# Side-chain swaps in an antibody Fv against LSm3

The starting design is an antibody Fv, a paired heavy and light variable domain, with no reliably predicted way of sitting on its target, the U6 snRNA-associated Sm-like protein LSm3. All structures and binding changes here come from a computational model that judges predicted interfaces, and none is measured.

Target sequence: QQQTTNTVEEPLDLIRLSLDERIYVKMRNDRELRGRLHAYDQHLNMILGDVEETVTTIEIDEETYEEIYKSTKRNIPMLFVRGDGVVLVAPPLRVG

Starting design: VH: EVQLVESGGGLVQPGGSLRLSCAASGFTSKKGAMNWVRQAPGKGLEWVGQIRLSLGIITTHYAESVKGRFTISRDDSKNSLYLQMNSLKTEDTAVYYCAREPTEREVDGFYWGQGTTVTVSS VL: DIVMTQTPLSLSVTPGQPASISCKSSQSVVDFYGFTYLNWVLQKPGQSPQRLIYEVSRRDSGVPDRFSGSGSGTDFTLKISRVEAEDVGVYYCMQDYEPITFGQGTKLEIK

Predicted structure:
């Protein structure tokens, strides 16, 4: 079937086309963000709304010396993200 | 005011065809998914298919029970969604709803039309 | 297709009392980036369906806070803290990770 689209020709087109969508943002510091993209600029500074923040930390089991990964989540109504901390931006993966 | 209105339902014999329309008003964005969902008499909800605009790309997906027989299309100039139903079977008898995800945060819920009734019988 | 299984299929509740509906999916509805595609839909008698909750626990606009969703992976729950007369109807869980599927529905009635 024929598509009627604005195409992705430049890297920022992916971000532009994601406006008002929920997106995944991976930060440098083991912090992941899932939120609605309200605004962005050419430096990937972003304003996200209704954000779920996940922070993953590593603890060592003192008896087995195994790594235990723990995640904490919090909800943030509105968040400014500095672009220089962003590693990855992705739309949700789904068919439905 | 946001509104979805389905039309085009009726009585049709098995093997026949019917085209449903869904007229949308009050929406400010063409992004997201527009769905057809049906409900047979006395039964639960069954998804029929969707057309989605995301990342500048239009895609369609269909339930296995209708794949190859039903086609979803959209006309953005008329803000309308269509369901072309071919090779109809008695099990396609249902109320057909169009449904659309919110495009603005200020607007109530997931939007559903009032439905249009399709009866397939001989 | 991902099969969504609801329990109970029917629930009769005294006004003001809590209600809980369970939904289990036949496989994970969580994508690689951690988005969970679990929704709850209510169809009141004689009305079109309406979505109450998306992404497991996020209430749609206008949905009272007595409705709450929880769960992870394949096990999800909708809770109503205090049932009111207007809450009667059929509740469906729905996944939209893969081709959309609904649970069988749970009919909520007032005693």
């Amino acid at each position: 079937q024929q598509q009627t689209t604005n195409t992705v020709e430049e890297p920022l087109d992916l971000i532009r086309l994601s406006l008002d969508e929920r997106i995944y943002v991976k930060m440098r510091n083991d912090r992941e963000l899932r939120g609605r993209l309200h605004a962005y600029d050419q430096h990937l500074n972003m304003i996200l709304g209704d954000v779920e923040e996940t922070v993953t930390t590593i603890e060592i089991d003192e008896e087995t010396y195994e790594e235990i990964y723990k995640s904490t989540k919090r909800n943030i109504p509105m968040l400014f993200v500095r672009g220089d901390g962003v590693v990855l931006v992705a739309p949700p993966l789904r068919v439905g | 005011e946001v509104q979805l209105v389905e039309s085009g339902g009726g009585l049709v014999q098995p093997g026949g065809s019917l085209r449903l329309s869904c007229a949308a008003s009050g929406f400010t964005s063409k992004k997201g998914a527009m769905n057809w969902v049906r409900q047979a008499p006395g039964k639960g909800l069954e998804w029929v298919g969707q057309i989605r605009l995301s990342l500048g790309i239009i895609t369609t997906h269909y339930a296995e029970s209708v794949k190859g027989r039903f086609t979803i299309s959209r006309d953005d100039s008329k803000n309308s969604l269509y369901l072309q139903m071919n090779s109809l079977k008695t099990e396609d008898t249902a109320v057909y709803y169009c449904a659309r995800e919110p495009t603005e945060r200020e607007v109530d819920g997931f939007y559903w039309g009032q439905g249009t009734t399709v009866t397939v019988s001989s | 297709d991902i099969v969504m299984t609801q329990t109970p299929l029917s629930l009769s509740v005294t006004p003001g009392q809590p209600a809980s509906i369970s939904c289990k999916s036949s496989q994970s509805v969580v994508d690689f980036y951690g988005f969970t595609y679990l929704n709850w839909v209510l169809q009141k008698p004689g009305q079109s369906p309406q979505r109450l909750i998306y992404e497991v626990s996020r209430r749609d606009s206008g949905v009272p806070d007595r409705f709450s969703g929880s769960g992870s992976g394949t096990d999800f729950t909708l809770k109503i803290s205090r049932v009111e007369a207007e809450d009667v109807g059929v509740y469906y869980c729905m996944q939209d990770y893969e081709p959309i599927t609904f649970g069988q529905g749970t009919k909520l009635e007032i005693k």

Residues are numbered sequentially along each chain, not by an antibody scheme. Each candidate is built on and compared with the baseline, the best design so far.

## Light E55W

Predicted affinity decreases. The swap replaces an acid in CDR-L2 with a large aromatic ring, but neither version docks convincingly, so contacts cannot explain the result.

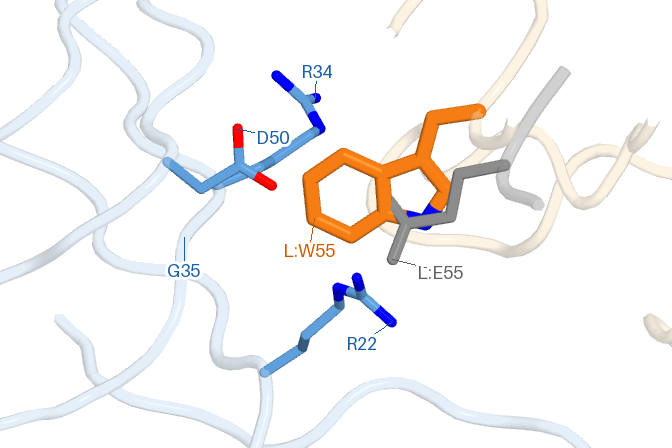
Light E55W near target R22, R34 and D50, with the old side chain gray, the new one orange and target residues blue. These views use one predicted model apiece and draw its polar contacts as dashes; the description keeps to bonds found in a majority of the models.

## Heavy G56Y / light Y37R

This candidate ranks worse. CDR-H2 loses a flexible glycine and CDR-L1 trades a ring for a positive charge. With the placement still uncertain, neither swap can be singled out.

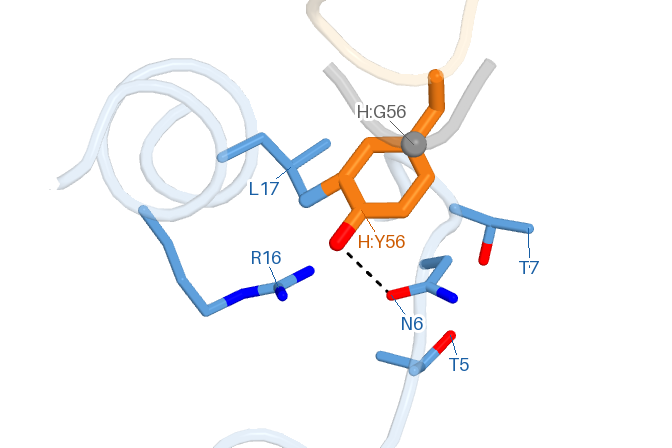
Heavy G56Y beside target N6, T7, R16 and L17.

## Heavy I58L / light Y33F

The calculation disfavors this pair. One swap moves a branch point in CDR-H2 and the other removes a hydroxyl in CDR-L1. There is no dependable interface in which to interpret them.

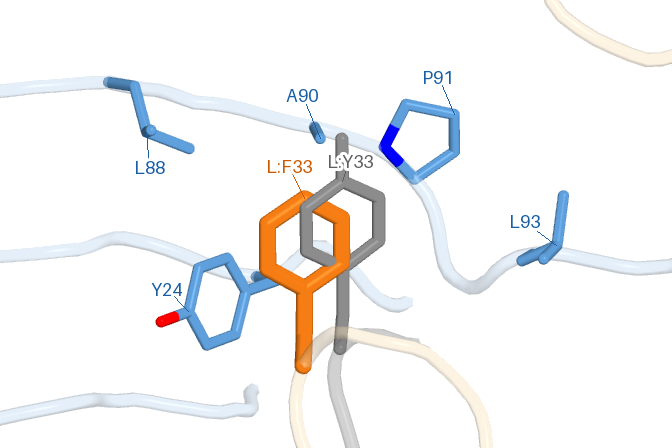
Light Y33F among target Y24, A90 and L93.

## Heavy K31F

This swap is predicted to be harmful. A flexible, charged side chain in CDR-H1 becomes a hydrophobic ring, and the Fv's position remains unresolved.

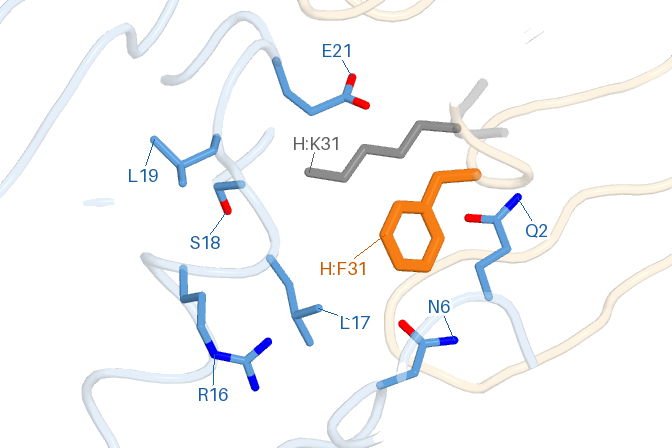
Heavy K31F near target L17, L19 and E21.

## Heavy R52L / light Y97W/I100V

The candidate comes out behind in the prediction. It removes a charge from CDR-H2, and in CDR-L3 enlarges a ring and trims an aliphatic side chain. No trustworthy contacts emerge, and the starting design remains the baseline.

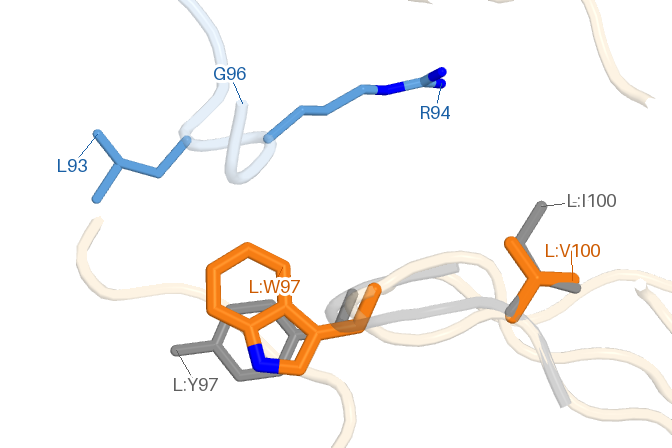
Light Y97W/I100V with target L93, R94 and G96.

## Heavy D108L / light Y37F/E98G

Predicted affinity increases, and the Fv now takes a defined position. Light F37 rests against target P92 and R94, light G98 grazes target V95, and heavy L108 has no consistent partner.

A phenyl ring suits the nonpolar surfaces of proline and the arginine stem, and removing two acids may also matter. Credit cannot be divided among the swaps, and all three enter the baseline.

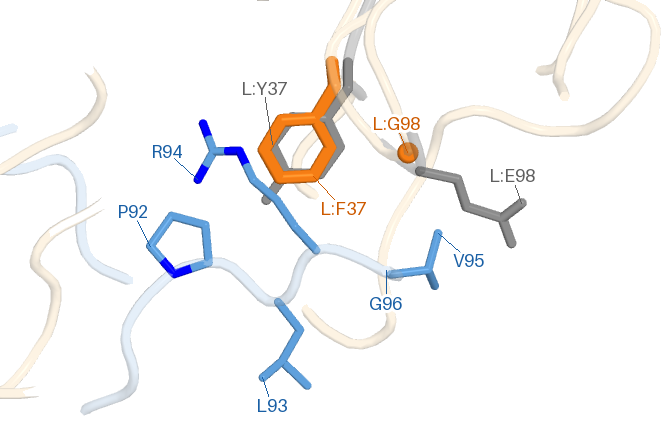
Light Y37F/E98G along target P92 through G96.

## Light D31N/Y33F

This pair ranks far worse. In the baseline, light D31 touches target L93 and hydrogen-bonds to its backbone. Light Y33 lies against target Y24, A90 and L93, while its own backbone bonds to target R34.

After the swaps, the docking becomes uncertain. Neutral asparagine may be a poorer hydrogen-bond acceptor than aspartate, or the tyrosine hydroxyl may matter, but the effects are not separated.

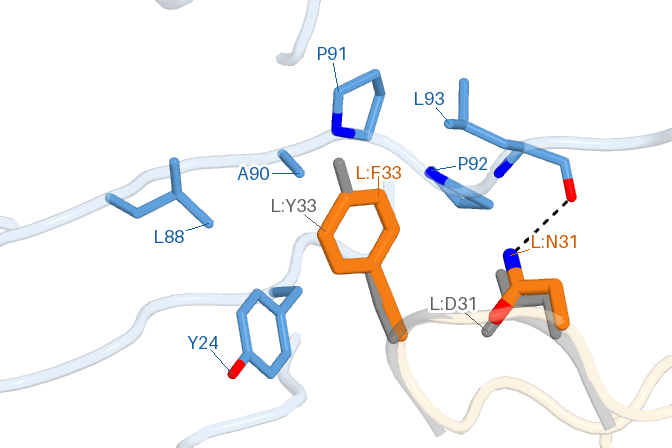
Light D31N/Y33F near target Y24, A90 and L93.

## Light G34W

The swap is disfavored by the calculation. Light G34 makes a backbone hydrogen bond to target R34, whereas the tryptophan version has no reliable placement. Glycine may allow a loop shape that such a bulky residue disrupts.

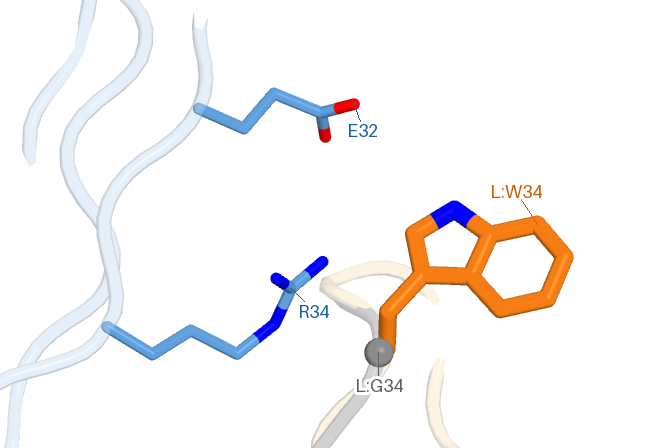
Light G34W beside target E32 and R34.

## Light F37I

Predicted affinity decreases sharply. The ring that meets target P92 and R94 is gone, and so is the defined docking. Isoleucine is also hydrophobic, which suggests that this site needs the reach and flat face of phenylalanine.

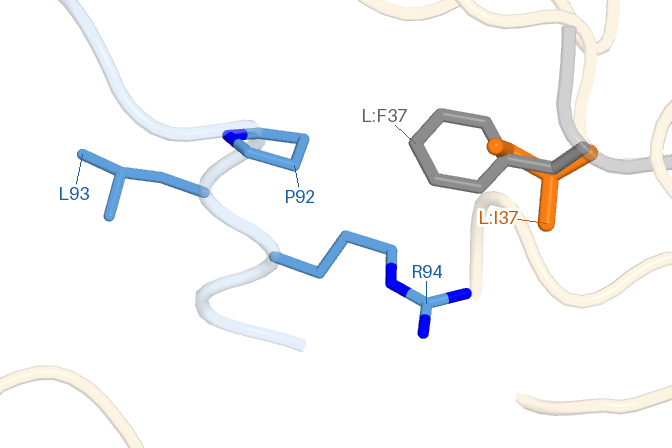
Light F37I with target P92, L93 and R94.

## Light F32I

This candidate comes out ahead in the prediction. Light F32 only brushes target L93, while I32 packs against it, perhaps because a smaller, branched side chain fits the leucine better. Elsewhere, light R58 loses a hydrogen bond to target N75. The swap joins the baseline.

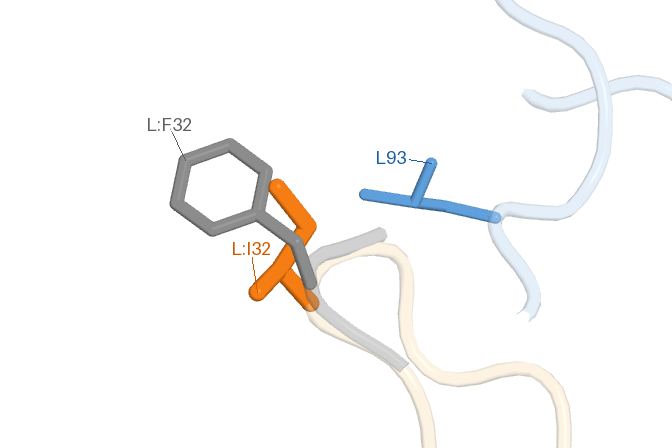
Light F32I next to target L93.

## Light E55Y

The swap is predicted to be harmless, with no clear gain. Light E55 both lies against target R22 and forms a salt bridge with it, while tyrosine keeps only the packing. Contact between ring and arginine may offset the lost charge pair. The baseline retains E55.

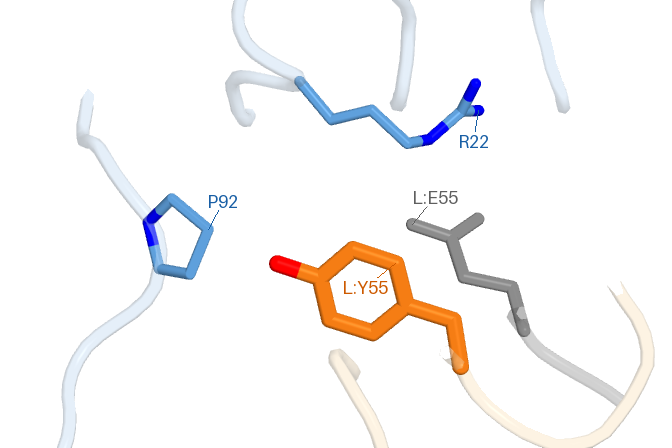
Light E55Y near target R22 and P92.

## Light F37S

The calculation strongly disfavors this swap, and the Fv no longer settles into a clear position. Small, polar serine presumably cannot replace the surface that phenylalanine offers target P92 and R94.

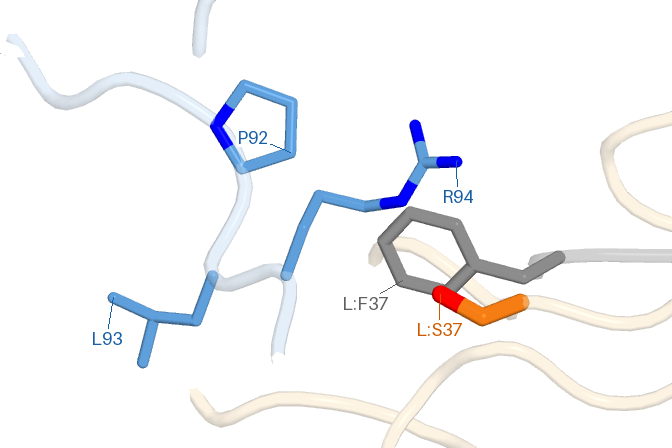
Light F37S beside target P92, L93 and R94.

## Heavy E104Q / light G34K/D96Q

This candidate falls far behind in the prediction. Heavy E104 packs against target R36 and forms a salt bridge with it, whereas Q104 meets target D20 and bonds through its backbone to target E21. Light D96 holds target R94 by a salt bridge and a backbone hydrogen bond, but Q96 hardly reaches it. Light K34 makes fuller contact with target R34 than glycine does.

Removing two acids and adding a lysine plausibly suits this arginine-rich surface poorly, though no single swap is isolated.

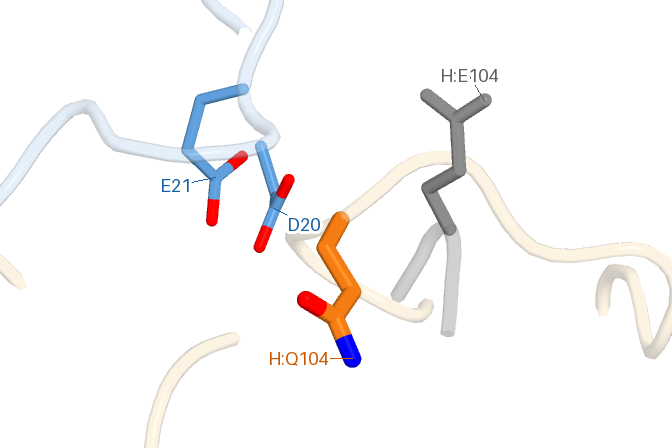
Heavy E104Q near target D20 and E21, with the old binder laid onto the new pose.

## Heavy P102S / light E55W

The pair ranks better. Heavy position 102 has no steady target contact before or after. Light W55 lies against target R22 without the former salt bridge, and heavy E101 now pairs with that arginine instead of target R94. Heavy T103 gains a hydrogen bond to the target D20 backbone, heavy R105 meets target H38, and light R58 no longer holds its positive charge near target R22.

Light E55W alone is disfavored in the starting design, so its effect may depend on context, or replacing proline may supply the gain by letting CDR-H3 adjust. Both swaps pass into the baseline.

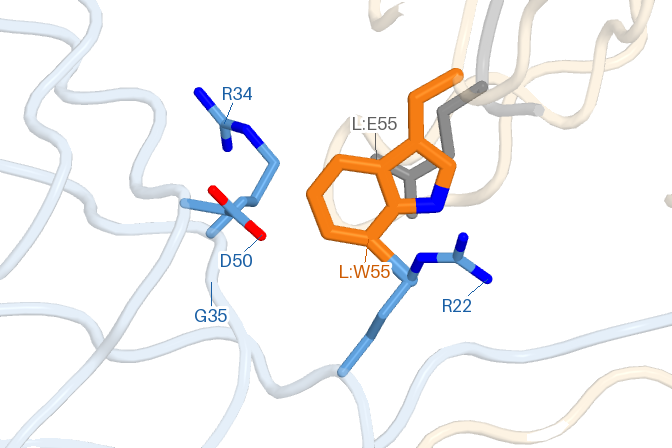
Light E55W among target R22, R34, G35 and D50.

## Light F35Y/R58K/Y97D

Predicted affinity drops steeply, and the pose shifts. Light Y35 adds hydrogen bonds to the backbone of target I23 and G35 but lacks phenylalanine's contacts with target Y24 and P92. Light K58 gains a salt bridge to target D50 while giving up arginine's hydrogen bonds to target V51 and N75. Light D97 pairs with target R94, at the cost of tyrosine's packing on target R94 and V95 and its backbone bond to V95.

Heavy S54 and L55 gain bonds to target E21, and L55 moves from target L14 to P91. Heavy H61 and light D31 lose their bonds to the target backbone. The new polar contacts apparently do not repay these losses.

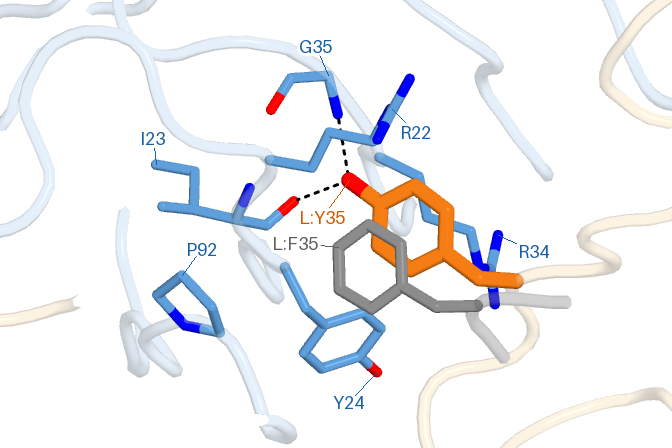
Light F35Y surrounded by target I23, Y24, G35 and P92.

## Light G98V

This swap is predicted to be very harmful. Valine packs against target V95, which glycine only skims, and light P99 gains contact with target G96. However, heavy H61 loses its hydrogen bond to the target G96 backbone. Added bulk may displace the target's tail, although the contacts do not fully explain so large a drop.

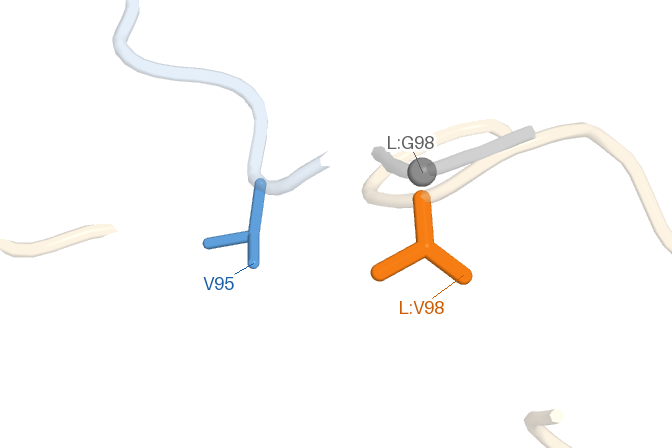
Light G98V next to target V95.

## The best-ranked design

The final baseline carries heavy P102S/D108L and light F32I/Y37F/E55W/E98G. It ranks far better than the start and has a confidently predicted interface.

Final design: VH: EVQLVESGGGLVQPGGSLRLSCAASGFTSKKGAMNWVRQAPGKGLEWVGQIRLSLGIITTHYAESVKGRFTISRDDSKNSLYLQMNSLKTEDTAVYYCARESTEREVLGFYWGQGTTVTVSS VL: DIVMTQTPLSLSVTPGQPASISCKSSQSVVDIYGFTFLNWVLQKPGQSPQRLIYWVSRRDSGVPDRFSGSGSGTDFTLKISRVEAEDVGVYYCMQDYGPITFGQGTKLEIK

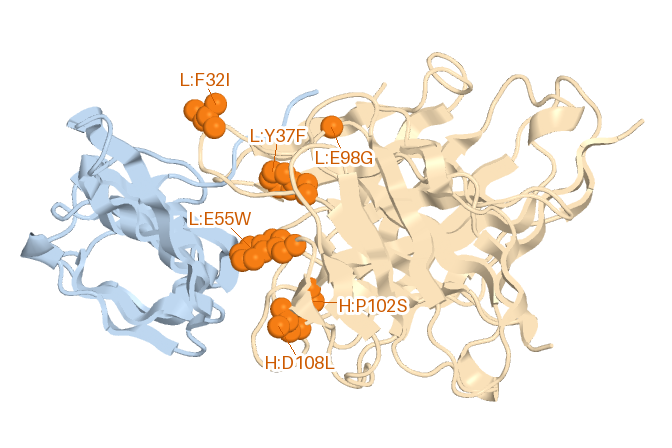
The whole final complex, with the target pale blue, the binder pale orange and side chains that differ from the start as orange spheres.

## What LSm3 wants from a binder

The predictions favor close packing along target P92 through V95. Phenylalanine is the preferred residue among those tried at light 37, and isoleucine outranks phenylalanine at light 32. The rings of light Y33, F35 and Y97 extend this surface, while light D31 and heavy H61 hydrogen-bond to the backbone of the target's tail.

Around the target's arginines, the favored design combines acids with nonpolar surfaces. Target R94 pairs with light D96 and rests against light F37 and Y97, while target R22 pairs with heavy E101 and rests against light W55. In the final complex, heavy T103 and L108 contact target R36.

The predictions argue against removing the ring at light 37, or replacing glycine with tryptophan at light 34 or valine at light 98. Combinations that neutralize light D31 or D96 also fare poorly. An added contact is best judged alongside the packing and backbone hydrogen bonds it displaces.